# Shaping a nanobody against a DUF2218 domain

The target is a DUF2218 domain-containing protein from Alphaproteobacteria. The site lies mostly on its β-strands, extending to nearby loops and the C-terminal tail.

Target sequence: MNPAQSDVATPHASRYLSQLLKHFAHKLPVEMEEGSGRIAFPAGVCSLAAEPDVLHMRVDAVDDAECGRLMNVVERHLVRFAFRETLSVDWRTAAWSTEP

Starting nanobody: QVQLQESGGGLVQSGGSLRLSCAASRNIPILLAMGWYRQAPGNQRELVASIIFLVIINYVDSVKGRFTISRDIAENTVYLQMNSLNPEDTAVYYCKGYRWLRGIDTHYWGKGTQVTVSS

Every complex here is a computer model, and every binding outcome is predicted from those models rather than measured. Residues are numbered sequentially along each chain, not by an antibody scheme. Each step mutates the nanobody in the parent, the best design so far.

## I52T

Q: I52, in CDR2, packs against the target's D60. Is I52T predicted to bind more strongly than the parent?

A: No, far more weakly. No reliable pose emerges, so the cause is uncertain, but threonine may be too small and polar here.

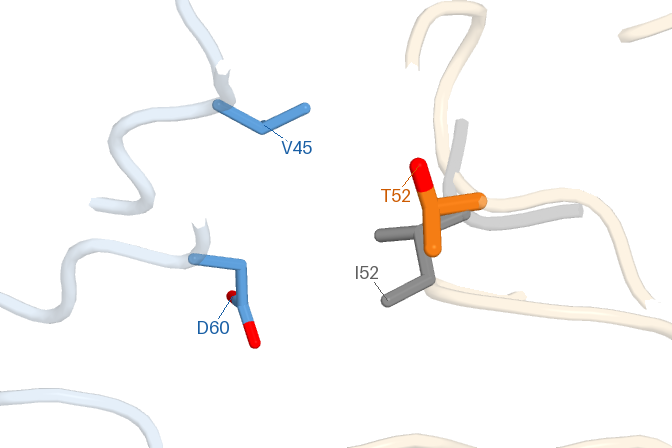
I52T laid onto the parent's pose near target V45 and D60, with the old side chain gray, the new one orange and target residues blue. Here and below, any dashes link polar atoms that lie close in one sampled model; the text counts only contacts that most of the models share.

## R102W

Q: R102, in CDR3, rests on the target's E51 and H56. What happens to predicted binding with R102W?

A: It likely stays put. Tryptophan keeps target E51 and trades H56 for A49, suggesting that the positive charge is dispensable.

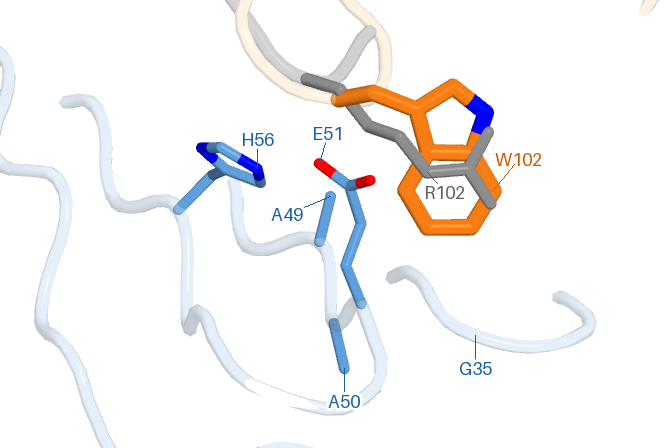
R102W with target A49, E51 and H56.

## Y98S

Q: Y98, in CDR3, packs against and hydrogen-bonds to the target's R58. Does Y98S do anything to modelled binding?

A: Not really. Serine only grazes target W96, while the binder's W100 picks up target A49. Tyrosine's hold on the arginine apparently adds little overall.

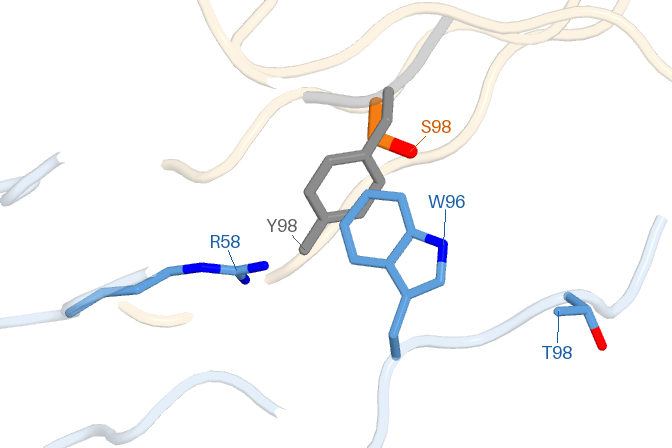
Y98S with target R58, W96 and T98.

## V55W

Q: V55, in CDR2, sits against the target's A43, G44 and V45. What is the predicted consequence of V55W for target engagement?

A: Probably much weaker engagement, and the model cannot place the binder with confidence. Valine lies against very small residues, where a large indole ring may not fit.

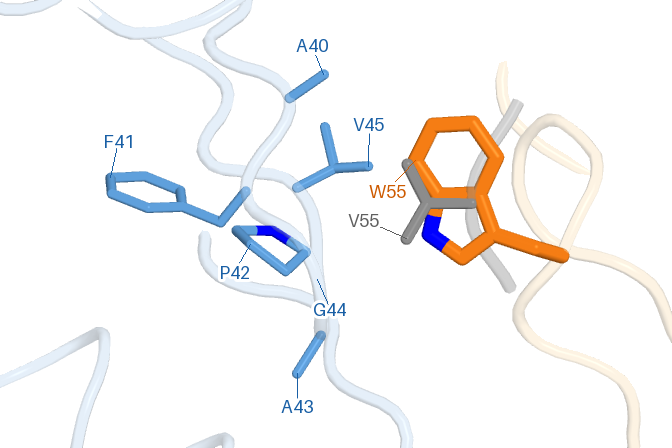
V55W with target A43, G44 and V45.

## F53W

Q: F53, in CDR2, lies across the target's E31, R38, A40 and V45. Is F53W a predicted improvement over the parent?

A: Yes, and it becomes the parent. Tryptophan keeps target E31, R38 and V45 but leaves A40, and the binder's V55 slips off target V45. The contacts alone do not explain the gain, though a broader ring may better cover the long charged side chains.

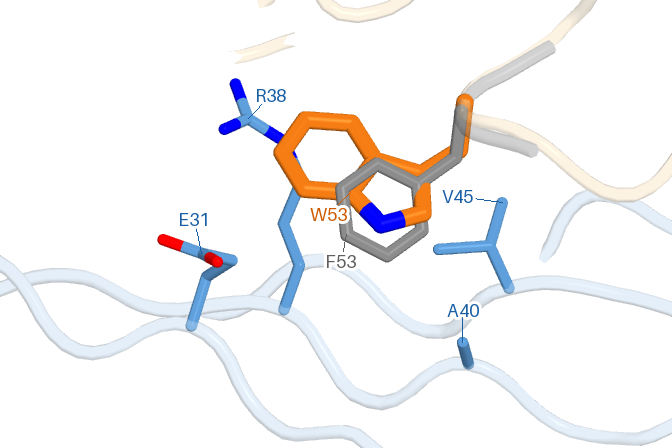
F53W with target E31, R38, A40 and V45.

## I56V

Q: I56, in CDR2, packs against the target's D60, A61 and V62. Is I56V expected to bind more strongly than the parent?

A: No, about equally. Valine keeps target A61 and V62 and exchanges D60 for M1, so either branched hydrophobic residue seems to serve.

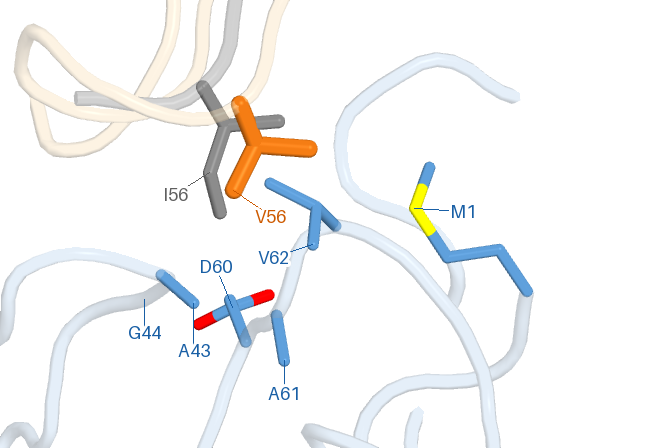
I56V with target M1, D60, A61 and V62.

## L31N

Q: L31, in CDR1, only brushes the target's R38. What happens to predicted binding with L31N?

A: It likely goes down. Asparagine brushes the same arginine, so the contacts offer no explanation. Leucine may help shape its own loop.

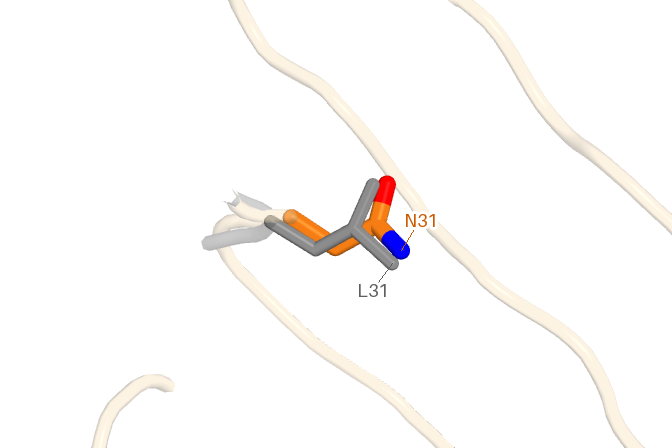
L31N, with no target residue close enough to be drawn.

## V55W with W53 present

Q: In this parent, the binder's V55 rests on the target's G44. Does V55W do anything to modelled binding here?

A: Yes, it weakens it greatly, again leaving no dependable pose. The mutation at binder position 53 has apparently opened no room for a large ring.

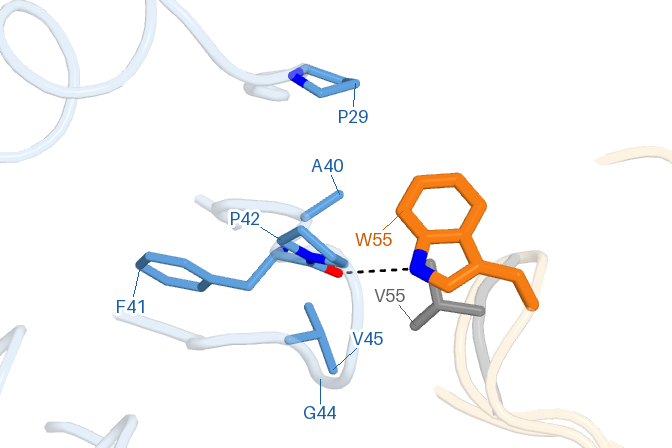
V55W with target F41, P42, G44 and V45.

## V55Y

Q: Tyrosine now replaces the binder's V55, which lies against the target's G44. What is the predicted consequence for engagement?

A: Probably much weaker engagement, with no trustworthy pose. Glycine has no side chain, so this contact is with the target's backbone, and both aromatics may be too bulky for so close an approach.

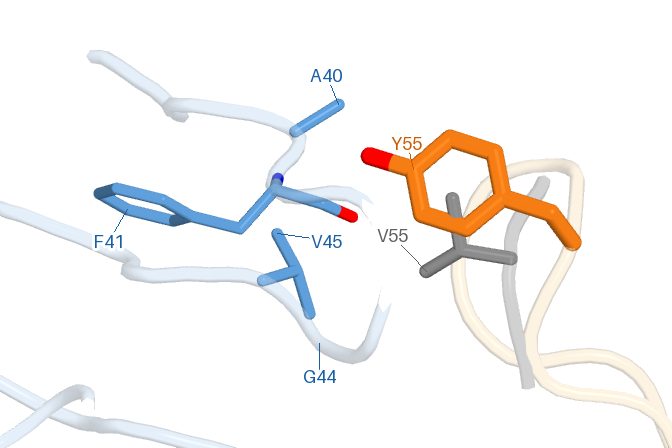
V55Y laid onto the parent's pose near target A40, F41, G44 and V45.

## R102N

Q: The binder's R102 packs against the target's E51 and H56 and now forms a salt bridge with E51. Is R102N a predicted improvement?

A: No, it is on par. Asparagine touches both residues without the salt bridge. If exposed to water, such a charge pair can be worth little.

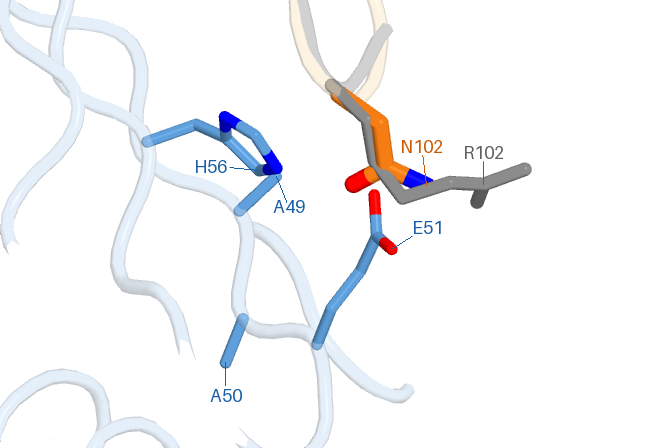
R102N with target A49, E51 and H56.

## Y98L

Q: The binder's Y98 hydrogen-bonds to the target's R58 and packs against R58 and W96. Is Y98L predicted to bind more strongly than the parent?

A: Yes, and it becomes the parent. Leucine keeps only target W96, while the binder's W100 gains target A49 and its R102 stops packing on target H56. Serine also brought the A49 contact, without benefit, so hydrophobic packing against the target's tryptophan is the likelier cause.

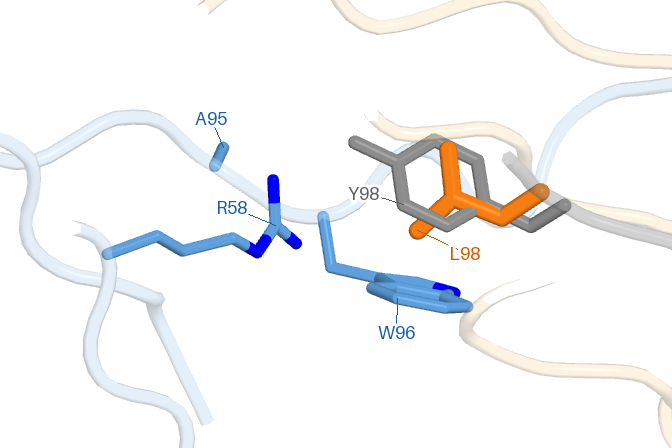
Y98L with target R58, A95 and W96.

## I52G

Q: The binder's I52 now touches both D60 and W96 of the target. What happens to predicted binding with I52G?

A: It likely falls sharply, and no reliable pose is found. Together with the threonine result, this suggests that isoleucine's hydrophobic bulk fills the interface or braces CDR2.

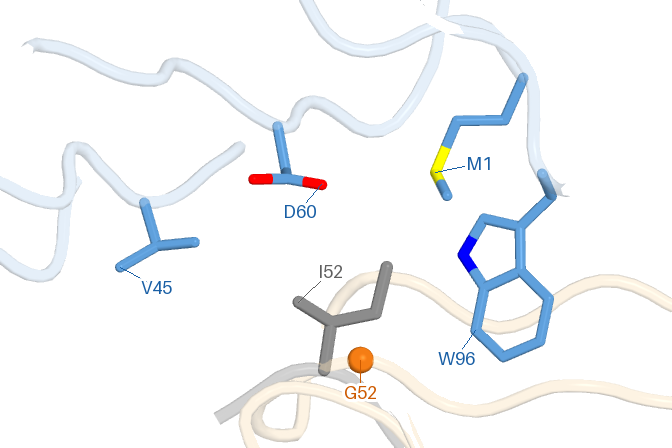
I52G with target V45, D60 and W96.

## L32Y

Q: L32, in CDR1, leans on the target's R58. Does L32Y do anything to modelled binding?

A: Yes, it weakens it. Tyrosine keeps target R58 and adds packing and a hydrogen bond with D60. The binder's K96 gains target W96, and its W100 and G103 gain target Q5. However, the binder's W53 loses target E31 and its V55 loses target G44. The larger ring may push CDR2 out of place, outweighing the additions.

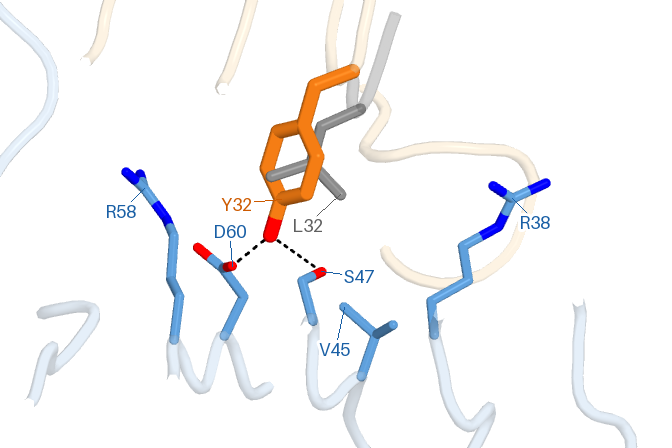
L32Y with target R38, R58 and D60.

## R102A

Q: The binder's R102 packs against the target's E51 and makes a backbone hydrogen bond with H56. What is the predicted consequence of R102A for engagement?

A: Probably no change. Alanine only skims target A49, E51 and H56. With large, polar and small replacements all tolerated, this side chain seems to contribute little.

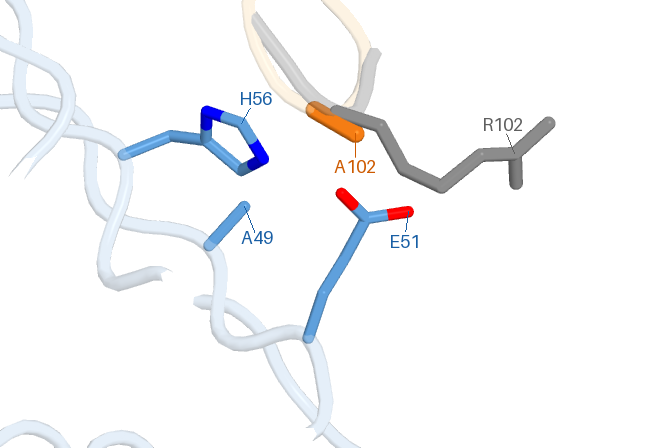
R102A with target A49, E51 and H56.

## L98F

Q: The binder's L98 packs against the target's W96. Is L98F a predicted improvement over the parent?

A: No, it is on par, so leucine stays. Phenylalanine lies against target R58 and S97 instead. The binder's W100 trades packing on target A49 for Q5, and its R102 regains target H56. The binder's K96 loses a hydrogen bond to target S97, and its D105 loses a salt bridge to target R58. These shifts may cancel, leaving either nonpolar residue suitable.

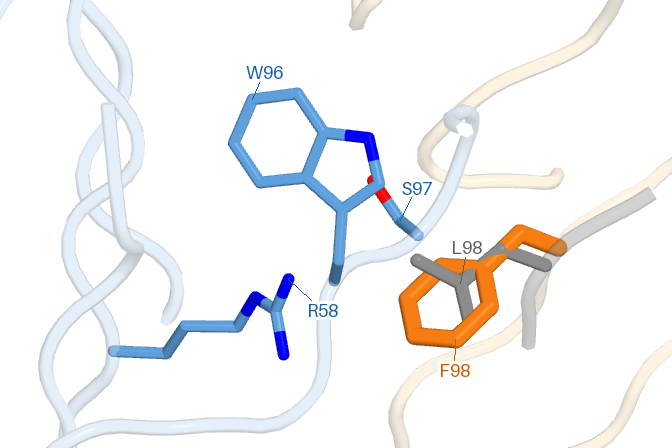
L98F with target R58, W96 and S97.

## W100S

Q: W100, in CDR3, hydrogen-bonds to the target's Q5 and spreads over S47, L48, A49, H56, M57 and R58. Is W100S expected to bind more strongly?

A: No, more weakly. Serine keeps only target R58, to which it hydrogen-bonds, and the binder's R102 regains packing on target H56. Neither seems to replace a broad ring lying across the strands.

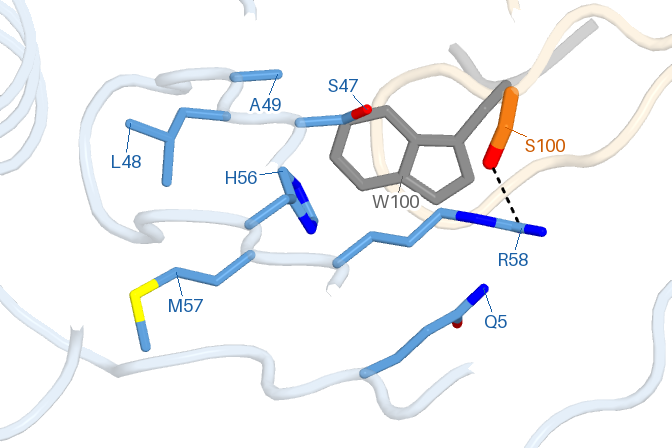
W100S with target Q5, S47, A49, H56 and R58.

## D105S

Q: D105, in CDR3, forms a salt bridge with the target's R58. What happens to predicted binding with D105S?

A: It likely goes up, and this variant becomes the parent. Serine hydrogen-bonds to the same arginine. The binder's W100 leaves target M57 and packs against Q5, which also gains a backbone hydrogen bond with the binder's G103. A small neutral residue may cost less to strip of water and let the loop settle.

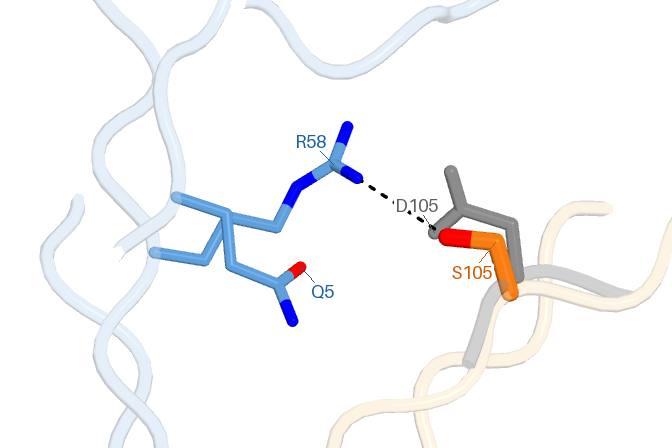
D105S with target Q5 and R58.

## I56V with L98 and S105 present

Q: The binder's I56 now touches the target's G44, D60, A61 and V62. Does I56V do anything to modelled binding here?

A: Not really, so isoleucine stays. Valine again keeps target A61 and V62, which may be the contacts that matter.

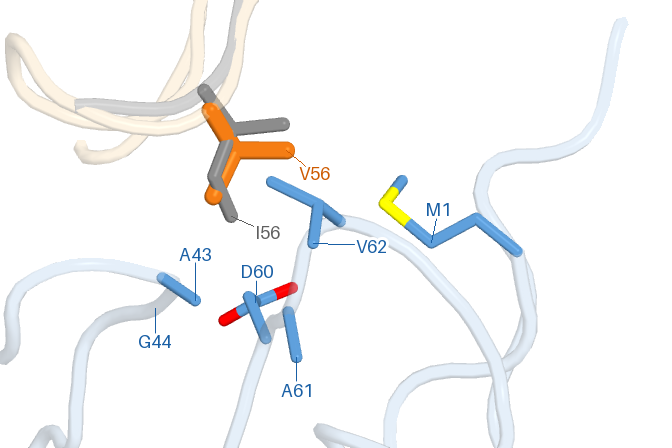
I56V with target G44, D60, A61 and V62.

## H107D

Q: H107, in CDR3, lightly touches the target's A95, W96 and S97. What is the predicted consequence of H107D for engagement?

A: Probably no change. Aspartate only grazes target S97, suggesting a position too peripheral for its charge to matter.

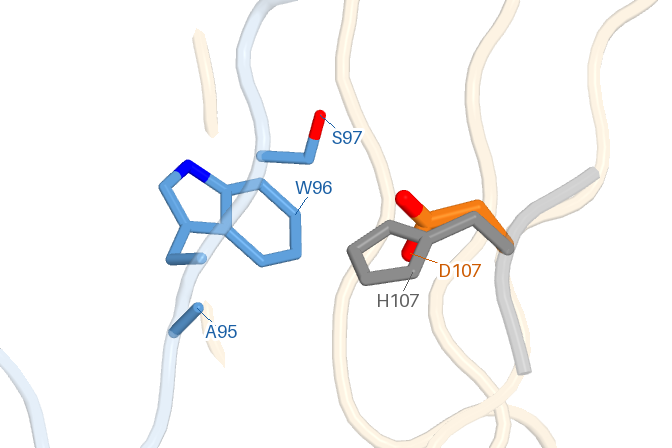
H107D with target A95, W96 and S97.

## The resulting design

The best design carries F53W, Y98L and D105S. It is predicted to bind far better than the start, with a confidently modelled interface.

Final nanobody: QVQLQESGGGLVQSGGSLRLSCAASRNIPILLAMGWYRQAPGNQRELVASIIWLVIINYVDSVKGRFTISRDIAENTVYLQMNSLNPEDTAVYYCKGLRWLRGISTHYWGKGTQVTVSS

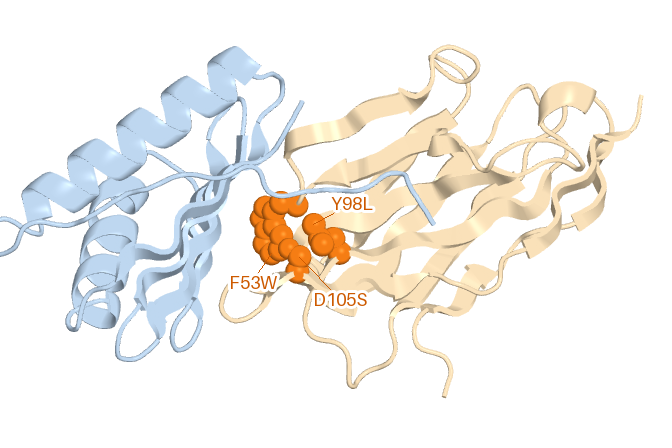
The final complex, with the target pale blue, the binder pale orange and the side chains that differ from the start as orange spheres.

## What this target wants

The predictions favor broad aromatic rings on the target's strands: tryptophan at binder position 53 over target E31, R38 and V45, and at binder position 100 over the patch around target S47, A49, H56 and R58. They also favor nonpolar leucine or phenylalanine at binder position 98, near target W96 and R58, and serine over aspartate at binder position 105, facing target R58.

In CDR2, the models prefer isoleucine at 52, compact valine at 55, and either of these at 56. In CDR1, they prefer leucine at 31 and 32. Binder positions 102 and 107 tolerate the replacements tried.

The predictions argue most strongly against shrinking the binder's I52 or putting an aromatic ring at its position 55, against target G44. They also disfavor the binder mutations L31N, L32Y and W100S. Throughout, shape and nonpolar packing appear to count for more than an extra hydrogen bond or salt bridge.